Mutating a minibinder against restriction endonuclease subunit R

The target is restriction endonuclease subunit R from a Bacteroidota bacterium, possibly just one domain of it.

Target sequence: MQLHFSNYSIRTRSGEKEEVWDIIRRRWVALTPEEWVRQHLLHYFVHDLHFPAGRVAVEKQVVVNGLKKRTDILLFDQEARPLLLVECKSPDVPLTDQTFRQAAIYNLEWKVPFMMISNGHSHYCAAIDHEAQSFTMLEGLPELA

Starting binder sequence: MRYYLFLYVKNKNGKLRPLLFKRVEAKNAPEAIKKFLKSVKRLARDRRYSRYFSDKENSFLISISPESEDFEKEKRELIDVSDELR

Here is the predicted structure of the unmutated complex.
Amino acid sequence: MQLHFSNYSIRTRSGEKEEVWDIIRRRWVALTPEEWVRQHLLHYFVHDLHFPAGRVAVEKQVVVNGLKKRTDILLFDQEARPLLLVECKSPDVPLTDQTFRQAAIYNLEWKVPFMMISNGHSHYCAAIDHEAQSFTMLEGLPELA
Amino acid sequence: MRYYLFLYVKNKNGKLRPLLFKRVEAKNAPEAIKKFLKSVKRLARDRRYSRYFSDKENSFLISISPESEDFEKEKRELIDVSDELR
């Protein structure tokens, strides 16, 4: 699927290392190719989709259904339940059918209705039906807010 | 025994797109495939996906592996199931 990124005002700074401002964690973090993808997705959710920043977690260990999982980005619904799990990859990492296979199997027990994988250029999004033990590829992001 | 099953659509240019994954409980691989094909046929009737199945230039491939096997070893074998969906 395709996402259109606006021209976001993503803050960067140079010092002993390159850093980018994280609008969710509200601190400077190391600027890596993957972090650049993560920040673009965060700006997309908050600014283009108008998703509330207070319902977003970044690189946080979360317990869902008794299982510990470290997430790249996790969006929560109004009732503080996990809504969309996002895995960020460097732009240099191709998204293949094997990428989808691994993510689907890894996230099978995770009670989140939607998942997304992005390298900034290509994106997979799927609906997860935990009762049916199935993932169905989506043509775009579901309605989030 | 549990199986991982994946459905892919392959277009006329040979490009592979995943459409569906399921973990299926079955006695053996043929039974797992039979159960999975029921889900594929339901997907084919879903208005969001029906266009993939009505395109005569598309083919449909599945992979199957037992949950007990390491899914990261060796290249997966794809089975063409297009005839079963017509």

All structures and binding changes here are computed predictions, not observations.

Problem 1. The starting binder is the first baseline. Mutations are always in the binder, and residues numbered above 86 are the target's. On strand 2, R17 forms a salt bridge with target E139, and K22 rests against S134. Does R17M with K22R make the binder stickier?

Solution. No, it is predicted to be about equally sticky. M17 loses the bridge, while R22 keeps S134 and hydrogen-bonds to the A132 backbone. The bridge may be dispensable, or the changes may cancel.

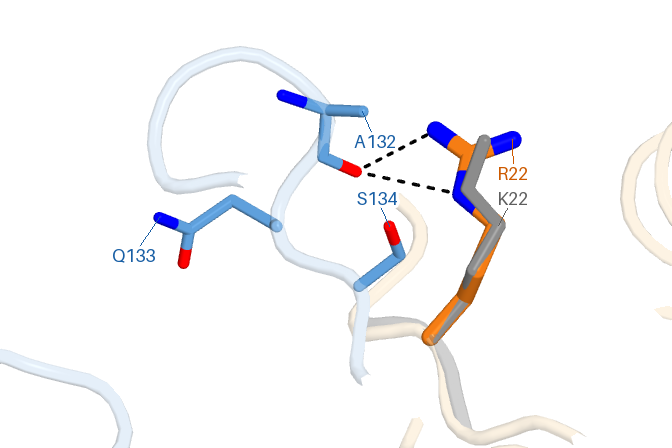
K22R beside target A132, Q133 and S134, with the old side chain gray, the new one orange and target residues blue. Each close-up shows one of several predicted models, with close polar atoms joined by dashes; the text counts only contacts that most of the models share.

Problem 2. Y8 on strand 1 lies against target D97, and L20 on strand 2 against T136. Do Y8D and L20V improve binding?

Solution. No, predicted binding stays about the same. D8 only grazes R101, and V20 grazes F135 and T136. Neither original side chain seems essential.

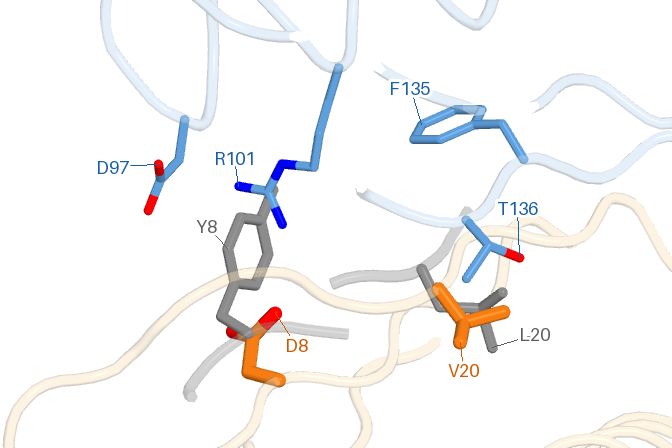
L20V and Y8D with target D97, R101, F135 and T136.

Problem 3. L16 on strand 2 has no steady target contact. In loops, R48 brushes E139, and R76 bridges to D97 while lying against the like-charged R101. Would L16M, R48D and R76E raise or lower binding?

Solution. Neither, the model suggests. M16 brushes D97, and both new acids lack steady contacts. Relief from repulsion by R101 may offset the lost bridge.

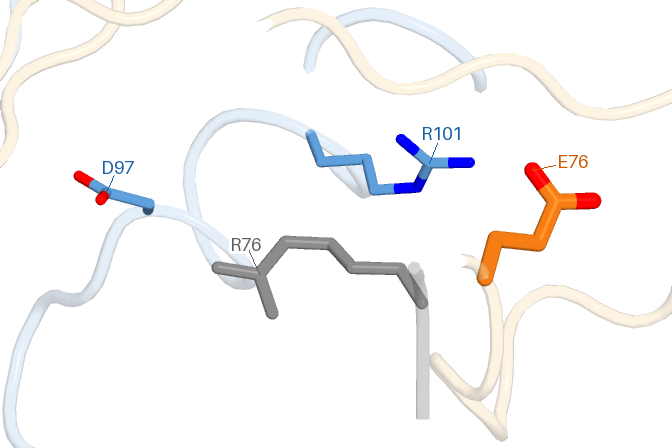
R76E with target D97 and R101.

Problem 4. Would the binder do better or worse with L16K, at that uninvolved position, and K22D, at the contact with target S134?

Solution. Far worse, by prediction. The variant cannot be placed reliably on the target, so no contacts explain the result or single out either mutation.

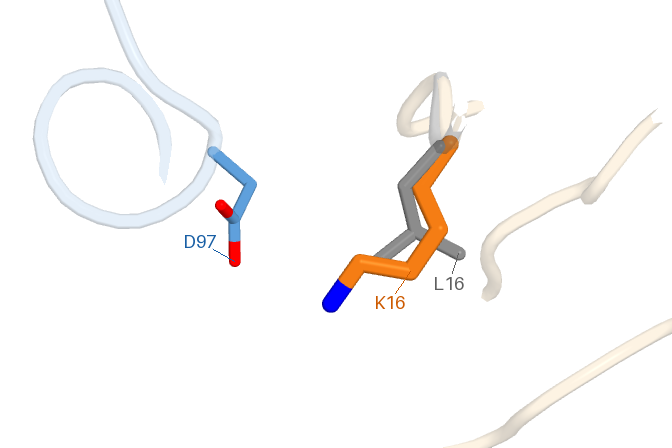
L16K near target D97, with the variant overlaid on the baseline's pose.

Problem 5. R17 and helix 2's Y52 both engage target E139, and L20 touches T136. Is there any binding penalty from R17L, L20E and Y52N?

Solution. Yes, a penalty is predicted. E20 hydrogen-bonds to T136, but L17 loses contact and N52 scarcely reaches E139. Losing R17 was tolerated in step 1, so weakening both links to E139 may be the trouble.

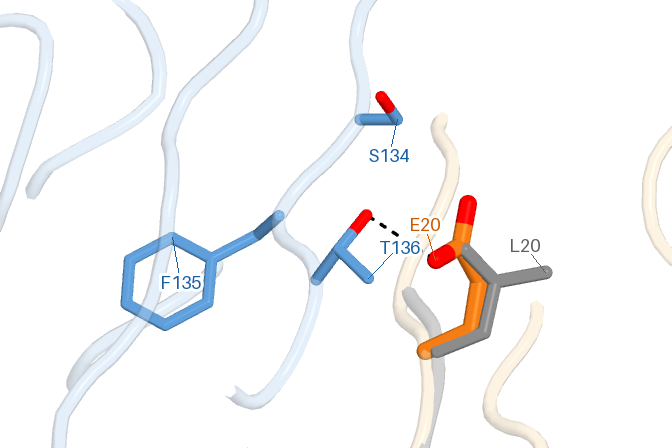
L20E with target S134, F135 and T136.

Problem 6. On strand 2, P18 nestles against target F100, Y124 and M137. R23 touches L108, bridges to E109 and hydrogen-bonds with Q133, including backbone to backbone. Do P18E and R23Y make the binder stickier?

Solution. No, it is predicted to be far less sticky, with no trustworthy placement. Plausibly, glutamate suits the hydrophobic patch poorly, and tyrosine cannot replace the salt bridge.

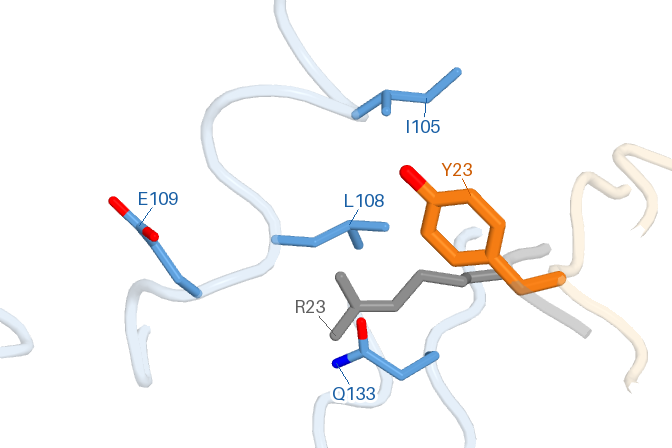
R23Y with target I105, L108, E109 and Q133.

Problem 7. L20 touches target T136, while loop residue Y49 covers T136 and M137 and hydrogen-bonds to the M137 backbone. Do L20S and Y49H improve binding?

Solution. No, computed binding falls. Both still touch T136, and H49 keeps the hydrogen bond, but it no longer covers M137. F6 and P18 also leave F100. Reduced hydrophobic contact is a likely cause.

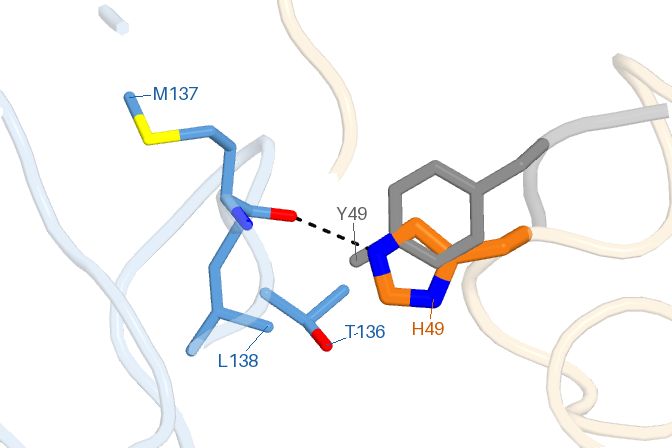
Y49H with target T136, M137 and L138.

Problem 8. P18 occupies the target's F100 patch. F21 on strand 2 fits among A104, I105, L108 and F135, pairing with the F135 backbone. Would P18D and F21I raise or lower binding?

Solution. Lower it greatly, the model suggests. D18 bridges to R101 but nears the like-charged D97 and abandons F100 and Y124. I21 keeps the backbone bond, yet its side chain meets only R101 and I105. A new salt bridge apparently cannot repay so much lost nonpolar contact.

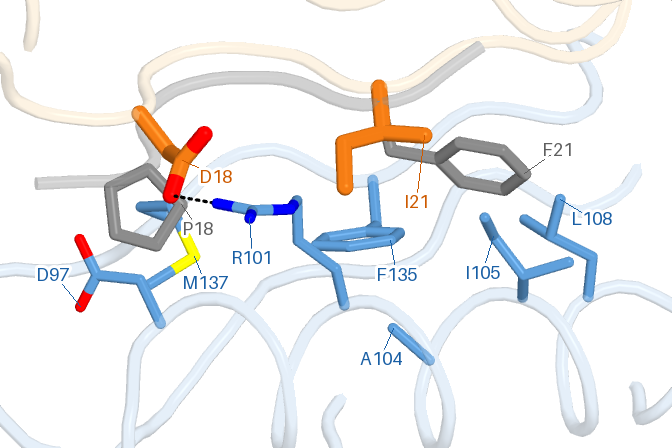
F21I and P18D with target D97, R101, A104, I105, L108, F135 and M137.

Problem 9. L16 has no steady partner, and loop residue F71 leans on target Q102 and I105. Would the binder do better or worse after L16S and F71P?

Solution. Better, by prediction, and this becomes the baseline. S16 hydrogen-bonds to D97. The backbones of P71 and K73 bond to Q98, R76 trades D97 for Q98, and S65 bonds to R101. Proline may settle the loop against the target helix, though serine could share the credit.

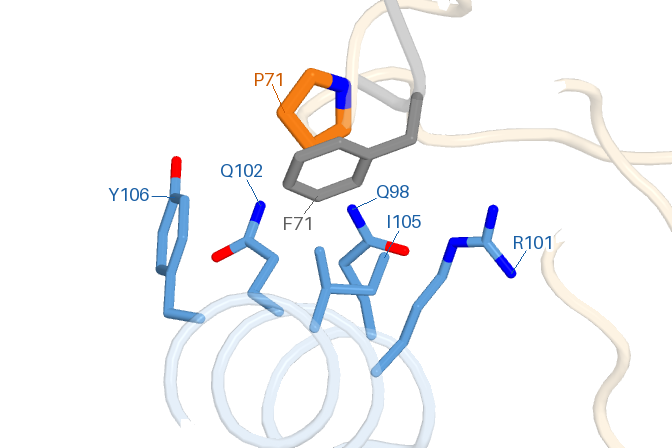
F71P with target Q98, R101, Q102, I105 and Y106.

Problem 10. L20 now only skims target F135 and T136, while R76 bonds to Q98 and lies against R101. Is there any penalty from L20K and R76I?

Solution. None is predicted, and no bonus either. K20 hydrogen-bonds to T136, and I76 keeps only the R101 contact. Both positions seem forgiving here.

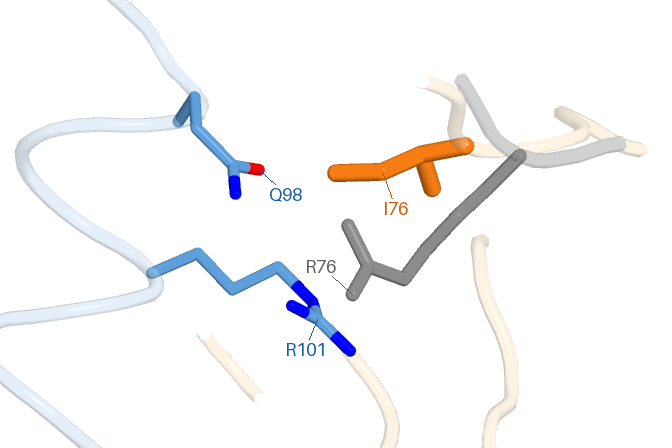
R76I with target Q98 and R101.

Problem 11. Y8 touches target D97, F21 fills the hydrophobic site by F135, and Y49 holds T136 and M137. Do Y8H, F21W and Y49L make the binder stickier?

Solution. No, it is predicted to be much less sticky, and its position is uncertain. Tryptophan may overfill the site, and leucine lacks tyrosine's hydrogen-bonding group, but neither change is isolated.

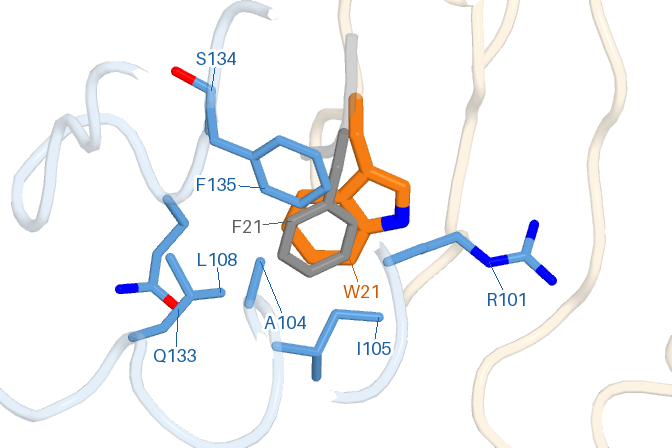
F21W with target R101, A104, I105, L108 and F135.

Problem 12. F6 on strand 1 contacts target F100, R101, A104 and I105, and S16 bonds to D97. Do F6A and S16R improve binding?

Solution. No, predicted binding drops sharply. A6 hardly reaches R101, R16 finds no steady partner, and P18 leaves F100. Alanine probably leaves a gap against the helix, compounded by the lost hydrogen bond.

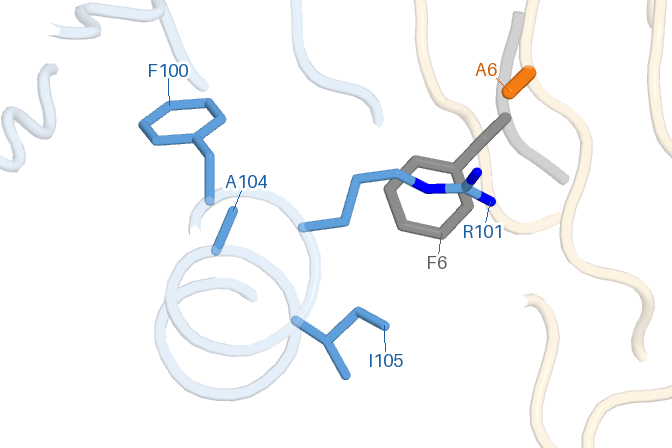
F6A with target F100, R101, A104 and I105.

Problem 13. R17 now hydrogen-bonds to the target's L138 backbone, and Y49 to that of M137. Would R17Y and Y49I raise or lower binding?

Solution. Lower it, the model suggests. Y17 has no steady contact, and I49 retains only T136. As in step 7, losing tyrosine's hold on M137 may matter.

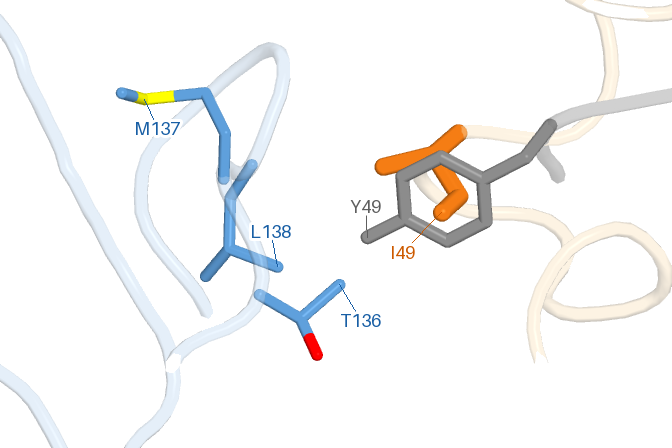
Y49I with target T136, M137 and L138.

Problem 14. A29 in helix 1 has no steady target contact, and R76 sits by Q98 and the positive R101. Would the binder do better or worse after A29P and R76E?

Solution. Neither; predicted binding is similar. P29 stays uninvolved, and E76 bridges to R101 but gives up Q98. This may be an even trade at a tolerant position.

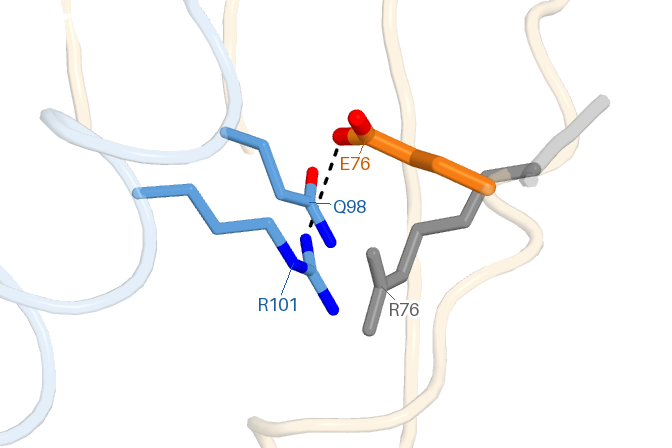
R76E with target Q98 and R101.

Problem 15. R17 bonds to target L138, F21 fills its hydrophobic site, and loop residue K73 bonds through its backbone to Q98. Is there any penalty from R17K, F21I and K73E?

Solution. Yes, a large one is predicted. K17 loses contact, E73 only brushes Q98, and I21 keeps A104 and F135 but misses I105 and L108. Together with step 8, this suggests isoleucine underfills the site.

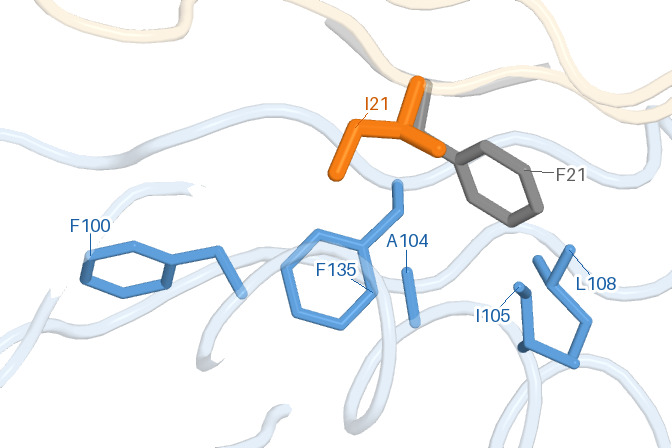
F21I with target F100, A104, I105, L108 and F135.

Problem 16. F6 lies against the target helix, and loop residue E69 grazes R101. Do F6W and E69K make the binder stickier?

Solution. No, it is predicted to be far less sticky. W6 keeps R101 but shifts toward F135 and M137, K69 has no steady contact, and Y4, Y8 and S16 lose theirs. The larger ring may push the binder off the helix.

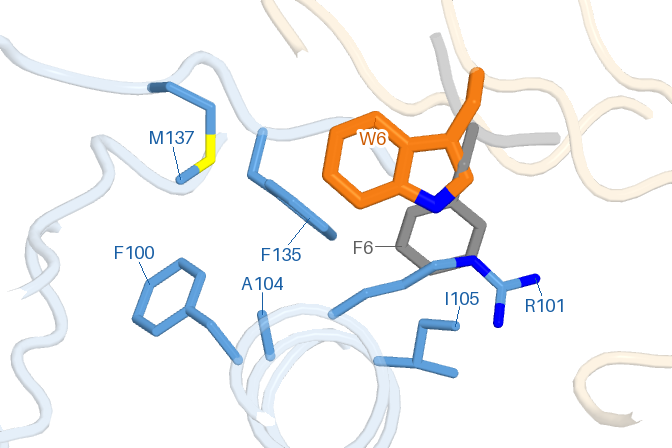
F6W with target F100, R101, A104, I105, F135 and M137.

Problem 17. F6 covers target F100, R101, A104 and I105, Y8 touches D97, and loop residue E74 brushes Q98. Do F6L, Y8K and E74L improve binding?

Solution. Yes, predicted binding rises, and the baseline takes all three. L6 meets D97 and F100, K8 forms a salt bridge with D97, and L74 has no steady contact. F21 adds R101, although K73 and R76 release Q98. A medium-sized hydrophobic residue beside a complementary charge plausibly suits this end of the helix, but the contributions cannot be separated.

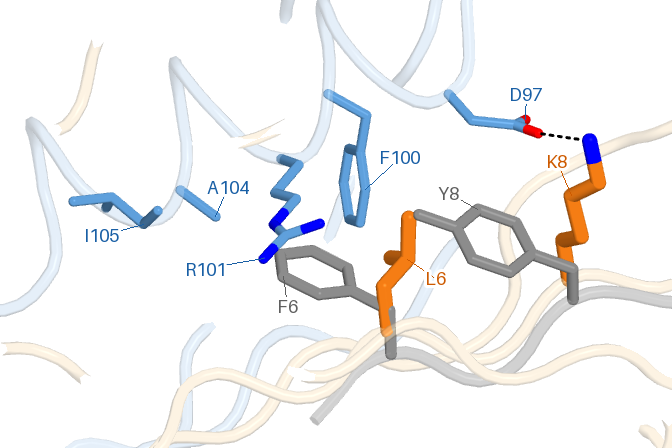
F6L and Y8K with target D97, F100, R101, A104 and I105.

Problem 18. Neither L61 on strand 3 nor loop residue K75 steadily contacts the target. Would L61I and K75D raise or lower binding?

Solution. Raise it, the model suggests, and both join the baseline. Neither new residue makes a steady contact, but the P71 backbone now hydrogen-bonds to Q98, R101 and Q102. The effect is probably indirect, through the loop's shape.

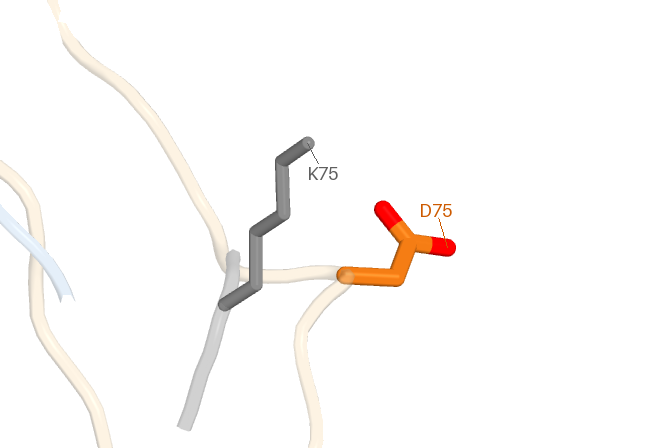
K75D, with the old binder overlaid on the new pose and no target residue near enough to draw.

Problem 19. K10 on strand 1 has no steady target contact, and L20 skims S134, F135 and T136. Would the binder do better or worse after K10V and L20K?

Solution. Far worse, by prediction. V10 stays uninvolved, K20 bonds to T136, and P71 and L74 lose Q98. These contacts hardly explain so large a drop. L20K was tolerated in step 10, which casts suspicion on K10V, though that step had a different baseline and partner mutation.

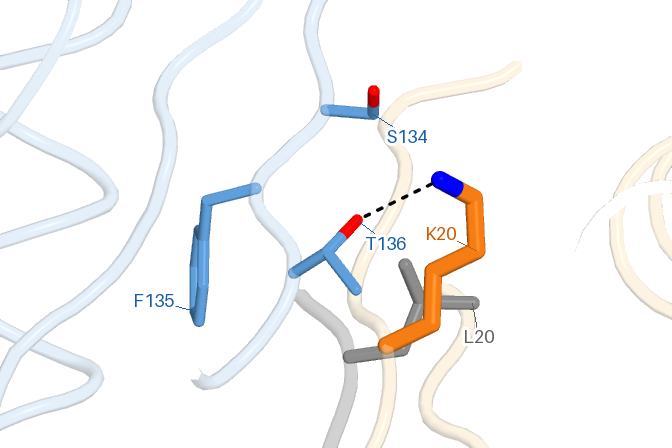
L20K with target S134, F135 and T136.

The best design comes from step 18 and carries F6L, Y8K, S16 in place of leucine (L16S), L61I, F71P, E74L and K75D. It is predicted to bind far better than the starting binder, with a confidently modelled interface.

Final sequence: MRYYLLLKVKNKNGKSRPLLFKRVEAKNAPEAIKKFLKSVKRLARDRRYSRYFSDKENSFIISISPESEDPEKLDRELIDVSDELR

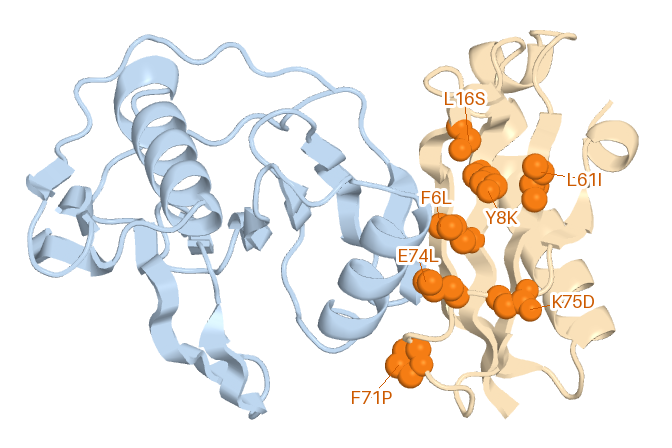
The final complex, with the target pale blue, the binder pale orange and side chains that differ from the start as orange spheres.

The predictions favor a binder whose strand 2 pairs with the target's strand, through the backbones of L19, F21 and R23 with target M137, F135 and Q133. They favor phenylalanine at binder position 21 and proline at 18 for the hydrophobic surface, arginine at 23 for target E109, and tyrosine at 49 for T136 and M137. Binder R17, R51 and Y52 supply polar partners for target E139.

Along the target helix, the favored combination is leucine at binder position 6, lysine at 8 opposite D97, and a proline-71 loop offering backbone hydrogen bonds. Position 76 tolerates varied side chains, and 20 sometimes does. Because mutations came in groups, the cautions are inferences: avoid acids at 18 or 22, isoleucine or tryptophan at 21, alanine or tryptophan at 6, and replacing Y49, and do not assume a residue without target contacts is free to change.